The target was a DUF5590 domain-containing protein from Priestia taiwanensis. Its site combined a helical face, a loop residue and a stretch of strand, with acidic side chains beside hydrophobic ones. The binder was a nanobody, with binding loops CDR1, CDR2 and CDR3.

Target sequence: MYYYIMNSKIPNETEALNRAKQEANITEVYSTNYYHGTCAKERENCSGETNAYTVFIGADNEDAEVIVFIPEEGGEAVSVKKDEGITEEKALSLVTAHDDVAEMKSIRLGIDVHNRPIWEFTFVDTRGLLTYRQVIFKTGELSSRYALPK

Starting nanobody sequence: QVQLVESGGGLVQAGGSLRLSCAASERTSLLLRYGWFRQAPGKEREFVAAIIWVKGKTDYADSVKGRFTISRDNNKNTISLQMNSLKPEDTAVYYCAASSRLSRDTREEAFQHWGQGTQVTVSS

Co-folded model of the target and the binder:
Amino acid sequence: MYYYIMNSKIPNETEALNRAKQEANITEVYSTNYYHGTCAKERENCSGETNAYTVFIGADNEDAEVIVFIPEEGGEAVSVKKDEGITEEKALSLVTAHDDVAEMKSIRLGIDVHNRPIWEFTFVDTRGLLTYRQVIFKTGELSSRYALPK
Amino acid sequence: QVQLVESGGGLVQAGGSLRLSCAASERTSLLLRYGWFRQAPGKEREFVAAIIWVKGKTDYADSVKGRFTISRDNNKNTISLQMNSLKPEDTAVYYCAASSRLSRDTREEAFQHWGQGTQVTVSS
Repeated sequence: MYYYIMNSKIPNETEALNRAKQEANITEVYSTNYYHGTCAKERENCSGETNAYTVFIGADNEDAEVIVFIPEEGGEAVSVKKDEGITEEKALSLVTAHDDVAEMKSIRLGIDVHNRPIWEFTFVDTRGLLTYRQVIFKTGELSSRYALPK
Repeated sequence: QVQLVESGGGLVQAGGSLRLSCAASERTSLLLRYGWFRQAPGKEREFVAAIIWVKGKTDYADSVKGRFTISRDNNKNTISLQMNSLKPEDTAVYYCAASSRLSRDTREEAFQHWGQGTQVTVSS
């Protein structure tokens, strides 16, 4: 009996790009990133697992700049136009105004547990705690916040 | 890696003005604070000015207050230093620096990224 083992060597990024072209009509890719969601502990009812996404930023067939989230393990792709949400700079200003940021570690586009595009900030706060903060991409609403204990 | 590139240095007469610019090589939203330092021959590098990118909060060394202005240009992702009423004592290599921290500490150690410097010479 022969399984599909030989064909499973197709890179995930290549398969994700094909989905982005077919499902979101992306025609030009400016950047490719990866996002694996951070599951807040008990408060978000996570089993400790979240989907991983390949994230493309590029242009669609109408020359609109788009962000496309392709789940690594099956499921619906999510696509949004970049101008439908807040900018990274605006999201940064909201986070630094609301949270006690001491040192910024990363800023990523992602998807939350409710399948909404987000900006995710990772920073050390003024108490020295590594903190994850999500901001809803379309609205700028500050959402999930989780600080790791020391 | 983030690369910072200074420009705008040169020779100017005392009392004159010069504008320095600092450009980052790539997106730098992780960099929350930018600064300018300078080093004259035979002296240690000293703080000149700093700005917190998002809020525009500025800090200046006493020796340059009222004469120098640090500013940002969000559209070009650049930081500028406008230097007016220049004195021969301002002659130095000027360095752009950046930090991922919001500390207002003006020591070199507070900044993690540095440019190669641009020469400013003020003739008397």

All structures and binding outcomes were computed rather than measured. Residues were numbered sequentially along each chain, not by an antibody scheme.

At the start, binder Arg27 and Ser29 met Glu88 on the target's helix, while binder Trp53 and framework Arg72 met target Glu89. Binder Leu32 and Val54 lay against target Leu92, and binder Leu30, Ser100, Arg101 and Leu102 followed the target's strand. Each mutant of the binder was compared with the parent sequence, meaning the best design up to that point.

## Mutant 1: position 53

The mutation p.Trp53Arg gave predicted binding probably indistinguishable from that of the parent sequence. In CDR2, tryptophan had hydrogen-bonded to target Glu89; arginine formed salt bridges with target Glu88 and Glu89 and touched Leu92. However, binder Ser29 let go of target Glu88, and binder Leu30 of target Ile107, which may have offset the gain. The mutation was not kept.

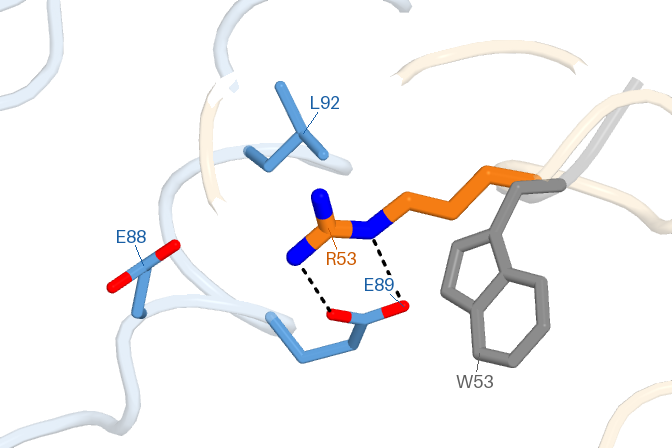
The p.Trp53Arg mutation, with the old side chain gray, the new one orange, and target Glu88, Glu89 and Leu92 blue. Each close-up shows one of several predicted models, with close polar atoms joined by dashes; the text follows the consensus of the predictions, so the two can differ.

## Mutant 2: positions 30, 32 and 54

With p.Leu30Ala, p.Leu32Ile and p.Val54Asn, the binder's predicted hold loosened greatly. The original side chains had made nonpolar contacts across the target's strand and helix. The mutant could not be placed reliably; shrinking, reshaping and polarizing that surface at once probably spoiled its fit, though no single mutation could be blamed.

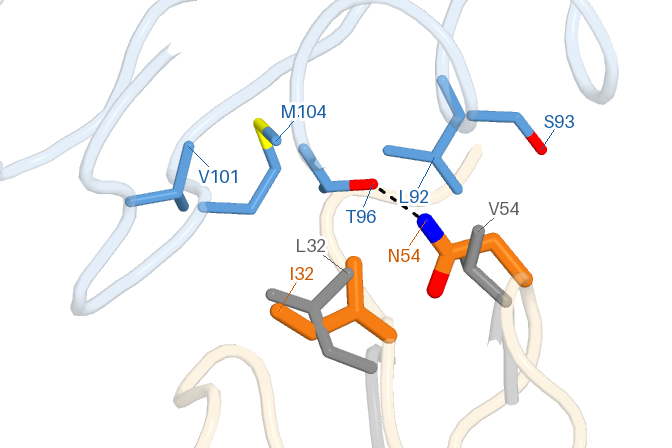
The p.Val54Asn and p.Leu32Ile mutations beside target Leu92, Ser93 and Met104.

## Mutant 3: position 102

Carrying p.Leu102Val, the binder was predicted to bind like the parent sequence, which was retained. This CDR3 residue shifted its packing from target Val101 to Ala102 and kept its backbone hydrogen bond with Ala102, while binder Val54 traded target Ser93 for Thr96. A bond between backbones needs no particular side chain, which may explain the tolerance.

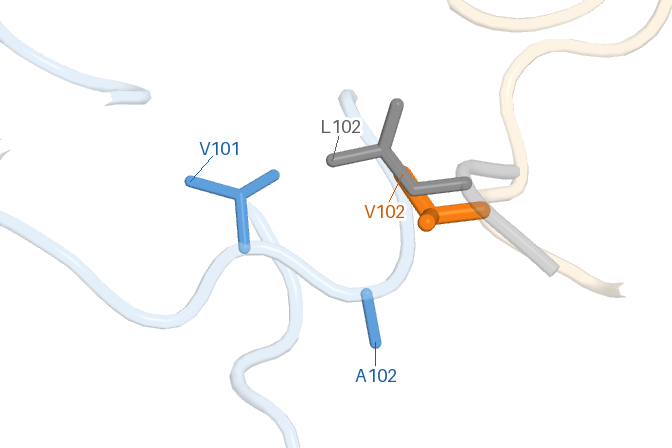
The p.Leu102Val mutation beside target Val101 and Ala102.

## Mutant 4: positions 30, 32 and 102

The binder with p.Leu30Asn, p.Leu32Ser and p.Leu102Lys was expected to bind far less avidly than the parent sequence. The leucines had covered target residues including Ile107, Leu92, Met104 and Val101. No dependable binding arrangement emerged, plausibly because polar and charged replacements made poor partners for this nonpolar surface.

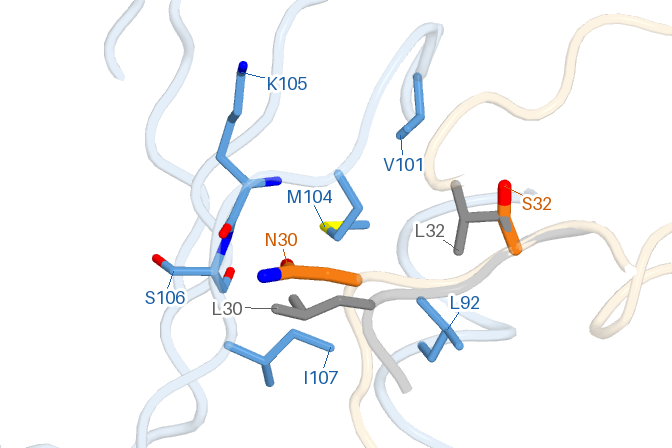
The p.Leu30Asn and p.Leu32Ser mutations, overlaid on the earlier design's pose, with target Leu92, Met104 and Ile107.

## Mutant 5: position 100

For p.Ser100His, modelled binding was probably no different from that of the parent sequence, so serine stayed. In CDR3, serine had hydrogen-bonded to target Glu103 and, backbone to backbone, to Met104. Histidine kept only the backbone bond, suggesting that the bond to target Glu103 was dispensable.

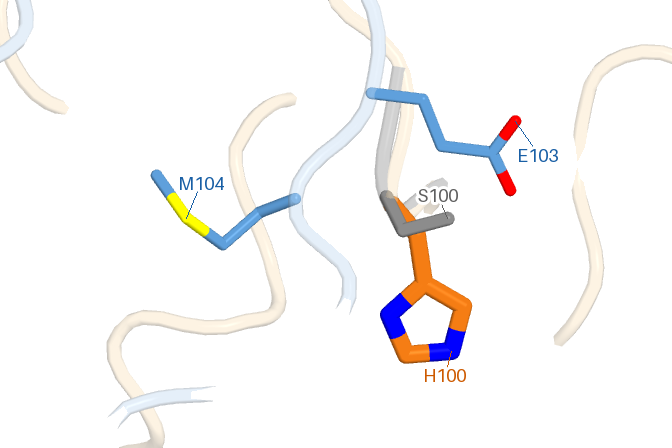
The p.Ser100His mutation beside target Glu103 and Met104.

## Mutant 6: position 32

With p.Leu32Phe, the computed hold on the target weakened sharply. This CDR1 leucine had spanned target Leu92 on the helix and Met104 on the strand. The mutant's placement was too uncertain to assign contacts, but a larger, rigid ring may not have fitted between them. Hydrophobicity alone was apparently insufficient.

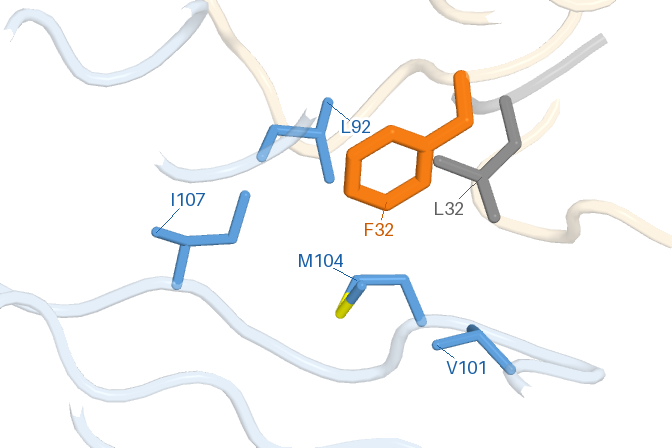
The p.Leu32Phe mutation among target Leu92, Val101, Met104 and Ile107.

## Mutant 7: position 30

Carrying p.Leu30Phe, the binder was modelled as binding worse than the parent sequence. Leucine in CDR1 had rested along target Lys105, Ser106 and Ile107, whereas phenylalanine touched only Met104. The ring seemed less able than an aliphatic side chain to settle along the strand.

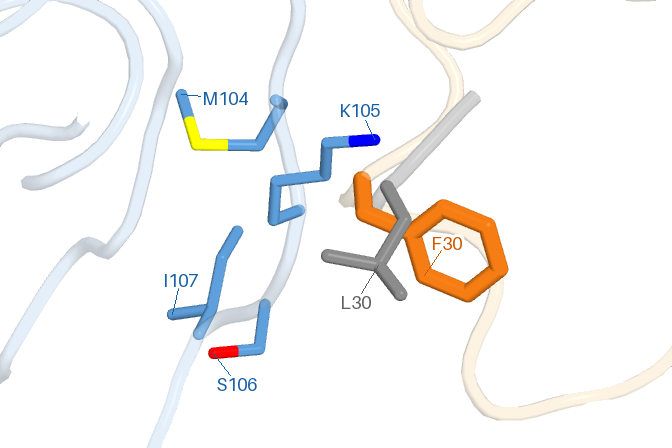
The p.Leu30Phe mutation beside target Met104, Lys105, Ser106 and Ile107.

## Mutant 8: positions 29, 30 and 102

The binder with p.Ser29Gln, p.Leu30Ser and p.Leu102Gly was predicted to bind much less avidly than the parent sequence. The old residues had contacted target Glu88, the strand and Val101, but the new complex was too uncertain to read. Lost leucine packing and a more flexible CDR3 were possible causes that this mutant could not separate.

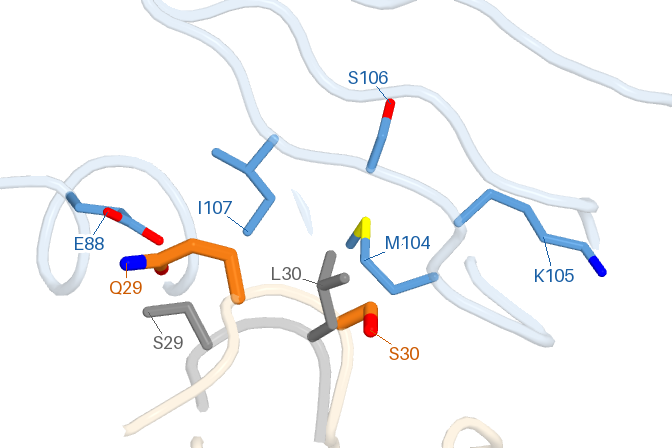
The p.Leu30Ser and p.Ser29Gln mutations, superimposed on the earlier design's pose, with target Glu88 and Met104 through Ile107.

## Mutant 9: positions 27, 29 and 30

The combination p.Arg27His, p.Ser29Asn and p.Leu30Val was flagged in the prediction as probably tighter than the parent sequence. Binder His27 gave up arginine's salt bridge with target Glu88. Binder Asn29 preserved serine's contacts with that glutamate and also reached target Ile107, touching it and hydrogen-bonding to its backbone, as a longer amide side chain can. Binder Val30 covered target Met104, Lys105 and Ser106, leaving Ile107, and binder Gln112 gained a hydrogen bond to target Glu103.

A better fit along the strand may have outweighed the lost salt bridge, although no mutation could be credited alone. All three were carried into the new parent sequence.

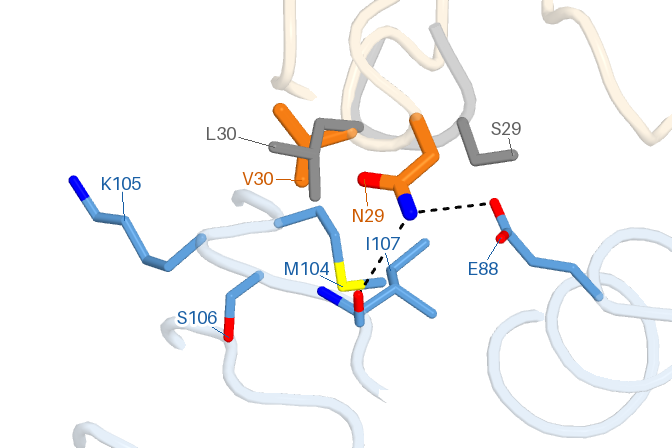
The p.Leu30Val and p.Ser29Asn mutations with target Glu88 and Met104 through Ile107.

## Mutant 10: positions 100, 101 and 102

With p.Ser100Asp, p.Arg101His and p.Leu102Phe, the predicted grip slackened greatly. In the parent sequence, this segment had paired with the target's backbone, with binder Arg101 salt-bridged to target Glu103. The mutant had no trustworthy placement. Removing a positive charge and adding a negative one near that glutamate may have turned attraction into repulsion.

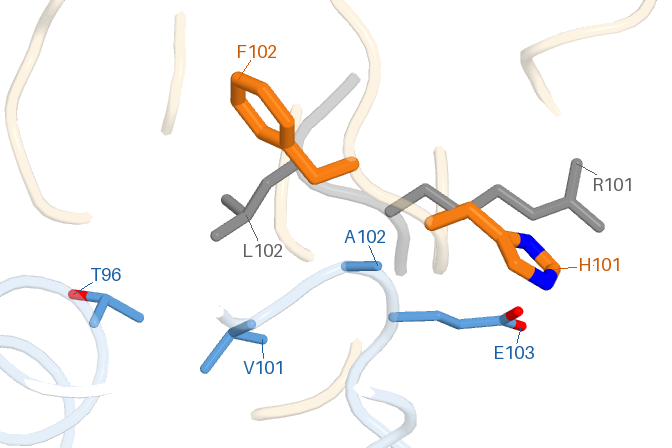
The p.Leu102Phe and p.Arg101His mutations, overlaid on the earlier design's pose, with target Thr96, Val101, Ala102 and Glu103.

## Mutant 11: positions 29, 30 and 32

Carrying p.Asn29Arg, p.Val30Tyr and p.Leu32Met, the binder was computed to bind far worse than the parent sequence. These CDR1 positions had linked the target's helix and strand, and no reliable contacts could be assigned afterward. Excess bulk was a reasonable inference, given the earlier phenylalanine mutants at binder positions 30 and 32.

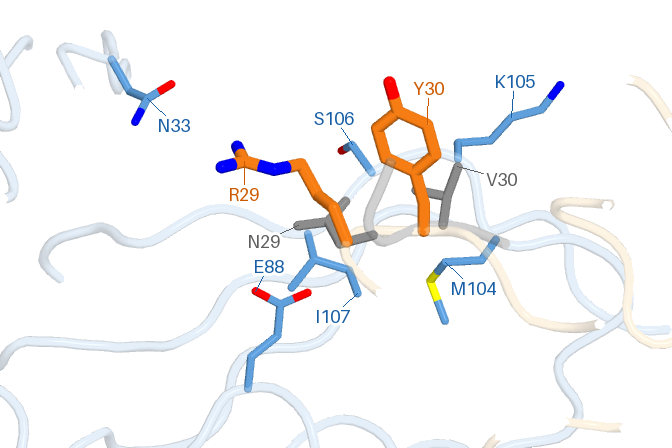
The p.Val30Tyr and p.Asn29Arg mutations with target Asn33, Glu88 and Met104 through Ile107.

## Mutant 12: position 100

The binder with p.Ser100Ile was expected to bind far less avidly than the parent sequence. Isoleucine kept the backbone bond to target Met104 but pressed against Glu103 instead of hydrogen-bonding to it, and binder Gln112 lost its bond to that glutamate too. Since histidine had been tolerated in the earlier parent sequence, losing the hydroxyl seemed an insufficient explanation. A branched, nonpolar group may have crowded the charged target side chain.

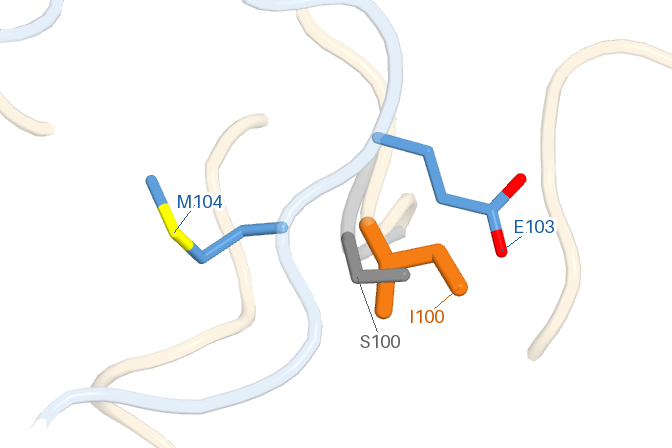
The p.Ser100Ile mutation beside target Glu103 and Met104.

## Mutant 13: positions 29, 30 and 107

For p.Asn29Ser, p.Val30Ser and p.Arg107Gly, predicted binding was probably much looser than that of the parent sequence. Binder Ser29 still contacted target Glu88 and Ile107 but lacked the bond to the latter's backbone. Binder Ser30 touched only target Met104, and binder Gln112 released target Glu103. Position 107 in the binder's CDR3 made no lasting contact before or after. Thinner coverage of the strand was a likely cause, though an indirect effect of glycine remained possible.

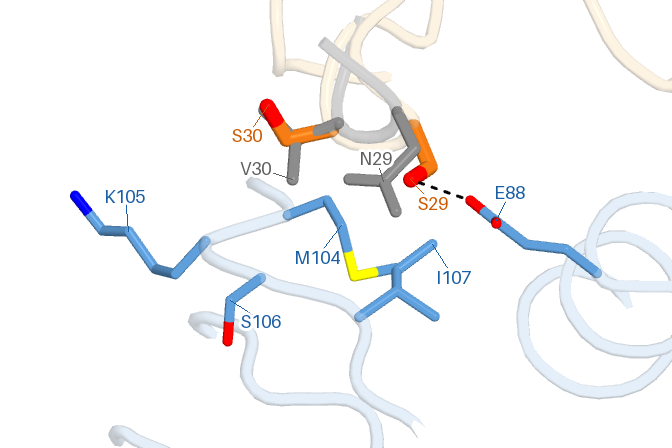
The p.Asn29Ser and p.Val30Ser mutations with target Glu88 and Met104 through Ile107.

## Mutant 14: position 53

With p.Trp53Arg, the binder's modelled hold tightened. In this parent sequence, tryptophan had no persistent contact with the target. Arginine formed salt bridges with target Glu88 and Glu89 and lay against Leu92, its long chain and positive tip apparently suiting the acidic helix.

Unlike in mutant 1, no contacts were lost elsewhere, suggesting that the value of this mutation depended on the neighbouring CDR1. It was carried into the new parent sequence.

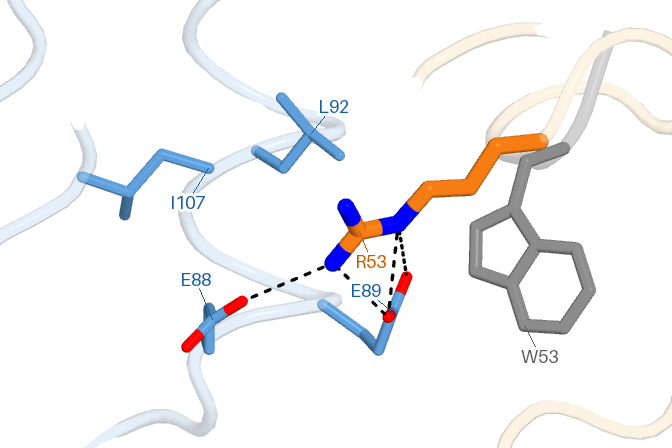
The p.Trp53Arg mutation with target Glu88, Glu89, Leu92 and Ile107.

## Mutant 15: position 102

Carrying p.Leu102Met, the binder was predicted to bind much like the parent sequence. Methionine, also flexible and nonpolar, reproduced leucine's contact with target Val101 and its backbone bond with Ala102. Leucine was retained.

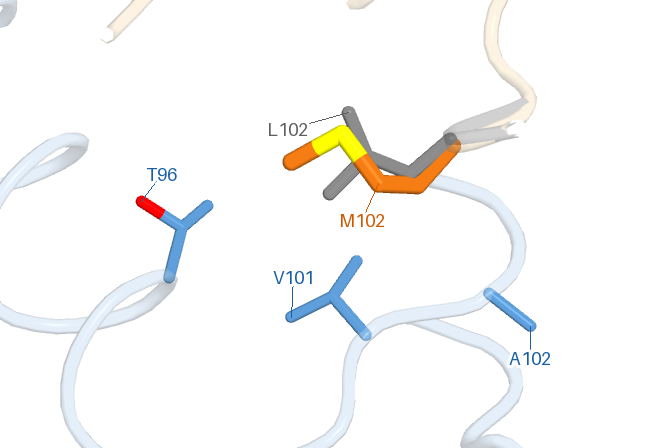
The p.Leu102Met mutation beside target Thr96, Val101 and Ala102.

## Mutant 16: position 102

The binder with p.Leu102Tyr was expected to bind about as avidly as the parent sequence. Tyrosine preserved leucine's contacts and also reached target Thr96, but binder Arg101 lost its salt bridge with target Glu103. Gain and loss may have balanced, and the mutation was not kept.

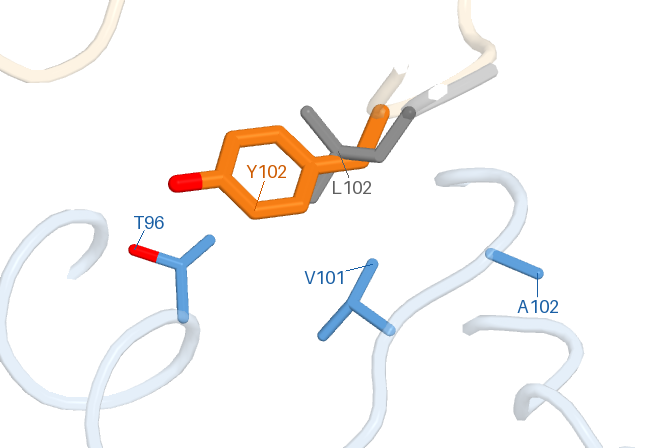
The p.Leu102Tyr mutation beside target Thr96, Val101 and Ala102.

## Mutant 17: positions 32, 53 and 100

Together, p.Leu32Val, p.Arg53His and p.Ser100Pro gave computed binding probably looser than that of the parent sequence. The shorter binder Val32 reached target Leu92 but no longer Met104. Binder His53 only grazed target Glu89, without arginine's salt bridges. Binder Pro100 kept the backbone bond to target Met104 and touched Glu103, but neither it nor binder Gln112 hydrogen-bonded to that glutamate. Any of the three mutations could have contributed.

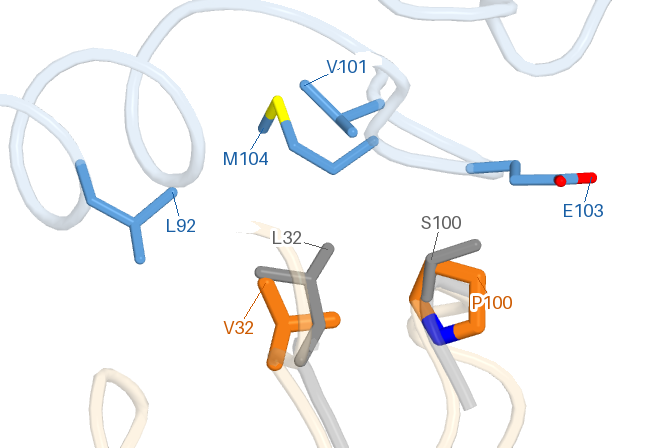
The p.Ser100Pro and p.Leu32Val mutations with target Leu92, Val101, Glu103 and Met104.

## Mutant 18: position 100

With p.Ser100Ala, the predicted hold was essentially unchanged, and the parent sequence stood. Alanine lost serine's hydrogen bond to target Glu103 but kept the backbone bond to Met104. Unlike isoleucine, it left the contact of binder Gln112 intact, supporting the inference that the hydroxyl mattered less than leaving neighbours undisturbed.

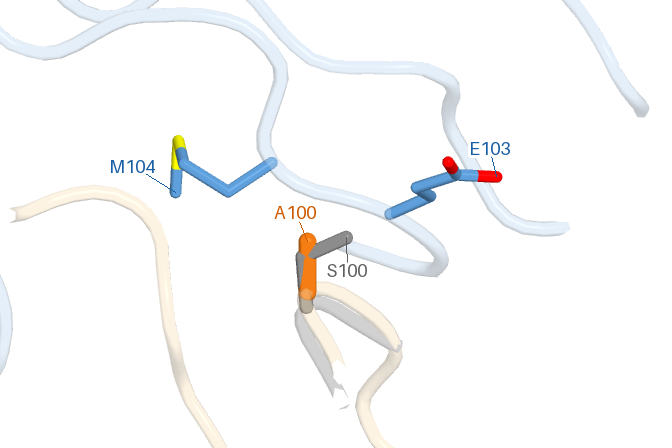
The p.Ser100Ala mutation beside target Glu103 and Met104.

## The resulting design and the target's preferences

The best design was mutant 14, carrying p.Arg27His, p.Ser29Asn, p.Leu30Val and p.Trp53Arg. It was predicted to bind far better than the starting nanobody, and its interface was modelled with confidence.

Final nanobody sequence: QVQLVESGGGLVQAGGSLRLSCAASEHTNVLLRYGWFRQAPGKEREFVAAIIRVKGKTDYADSVKGRFTISRDNNKNTISLQMNSLKPEDTAVYYCAASSRLSRDTREEAFQHWGQGTQVTVSS

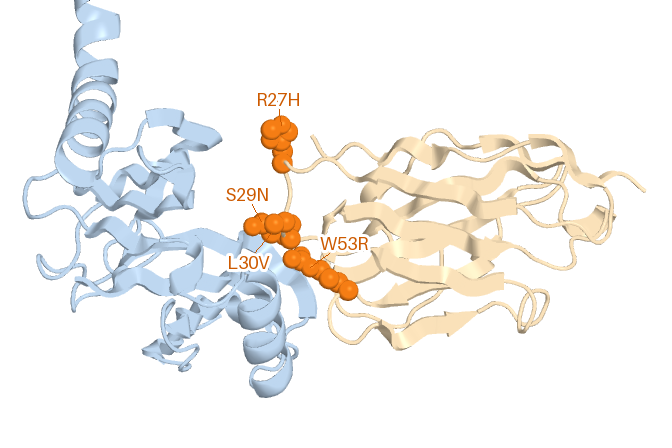
The whole final complex, with the target pale blue, the binder pale orange and the side chains that differ from the start as orange spheres.

At the target's helix, the predictions favored positive charge facing Glu88 and Glu89, supplied by binder Arg53 once CDR1 had changed. Binder Arg72 and Val54 also contacted this helix, though neither was varied alone. In CDR1, they favored leucine at 32 to span target Leu92 and Met104, and an amide at 29 with a compact aliphatic residue at 30, a pair that arrived together with binder His27.

In CDR3, the favored designs paired the backbone at binder positions 100 and 102 with the target's strand and offered binder Arg101 and Gln112 to target Glu103. Binder position 100 accepted serine, alanine or histidine, and position 102 accepted leucine, valine, methionine or tyrosine. The predictions argued against phenylalanine at 30 or 32 and isoleucine at 100 and, on the weaker evidence of combined mutations, against polar residues at 30 and 32 or a more negative CDR3 beside target Glu103.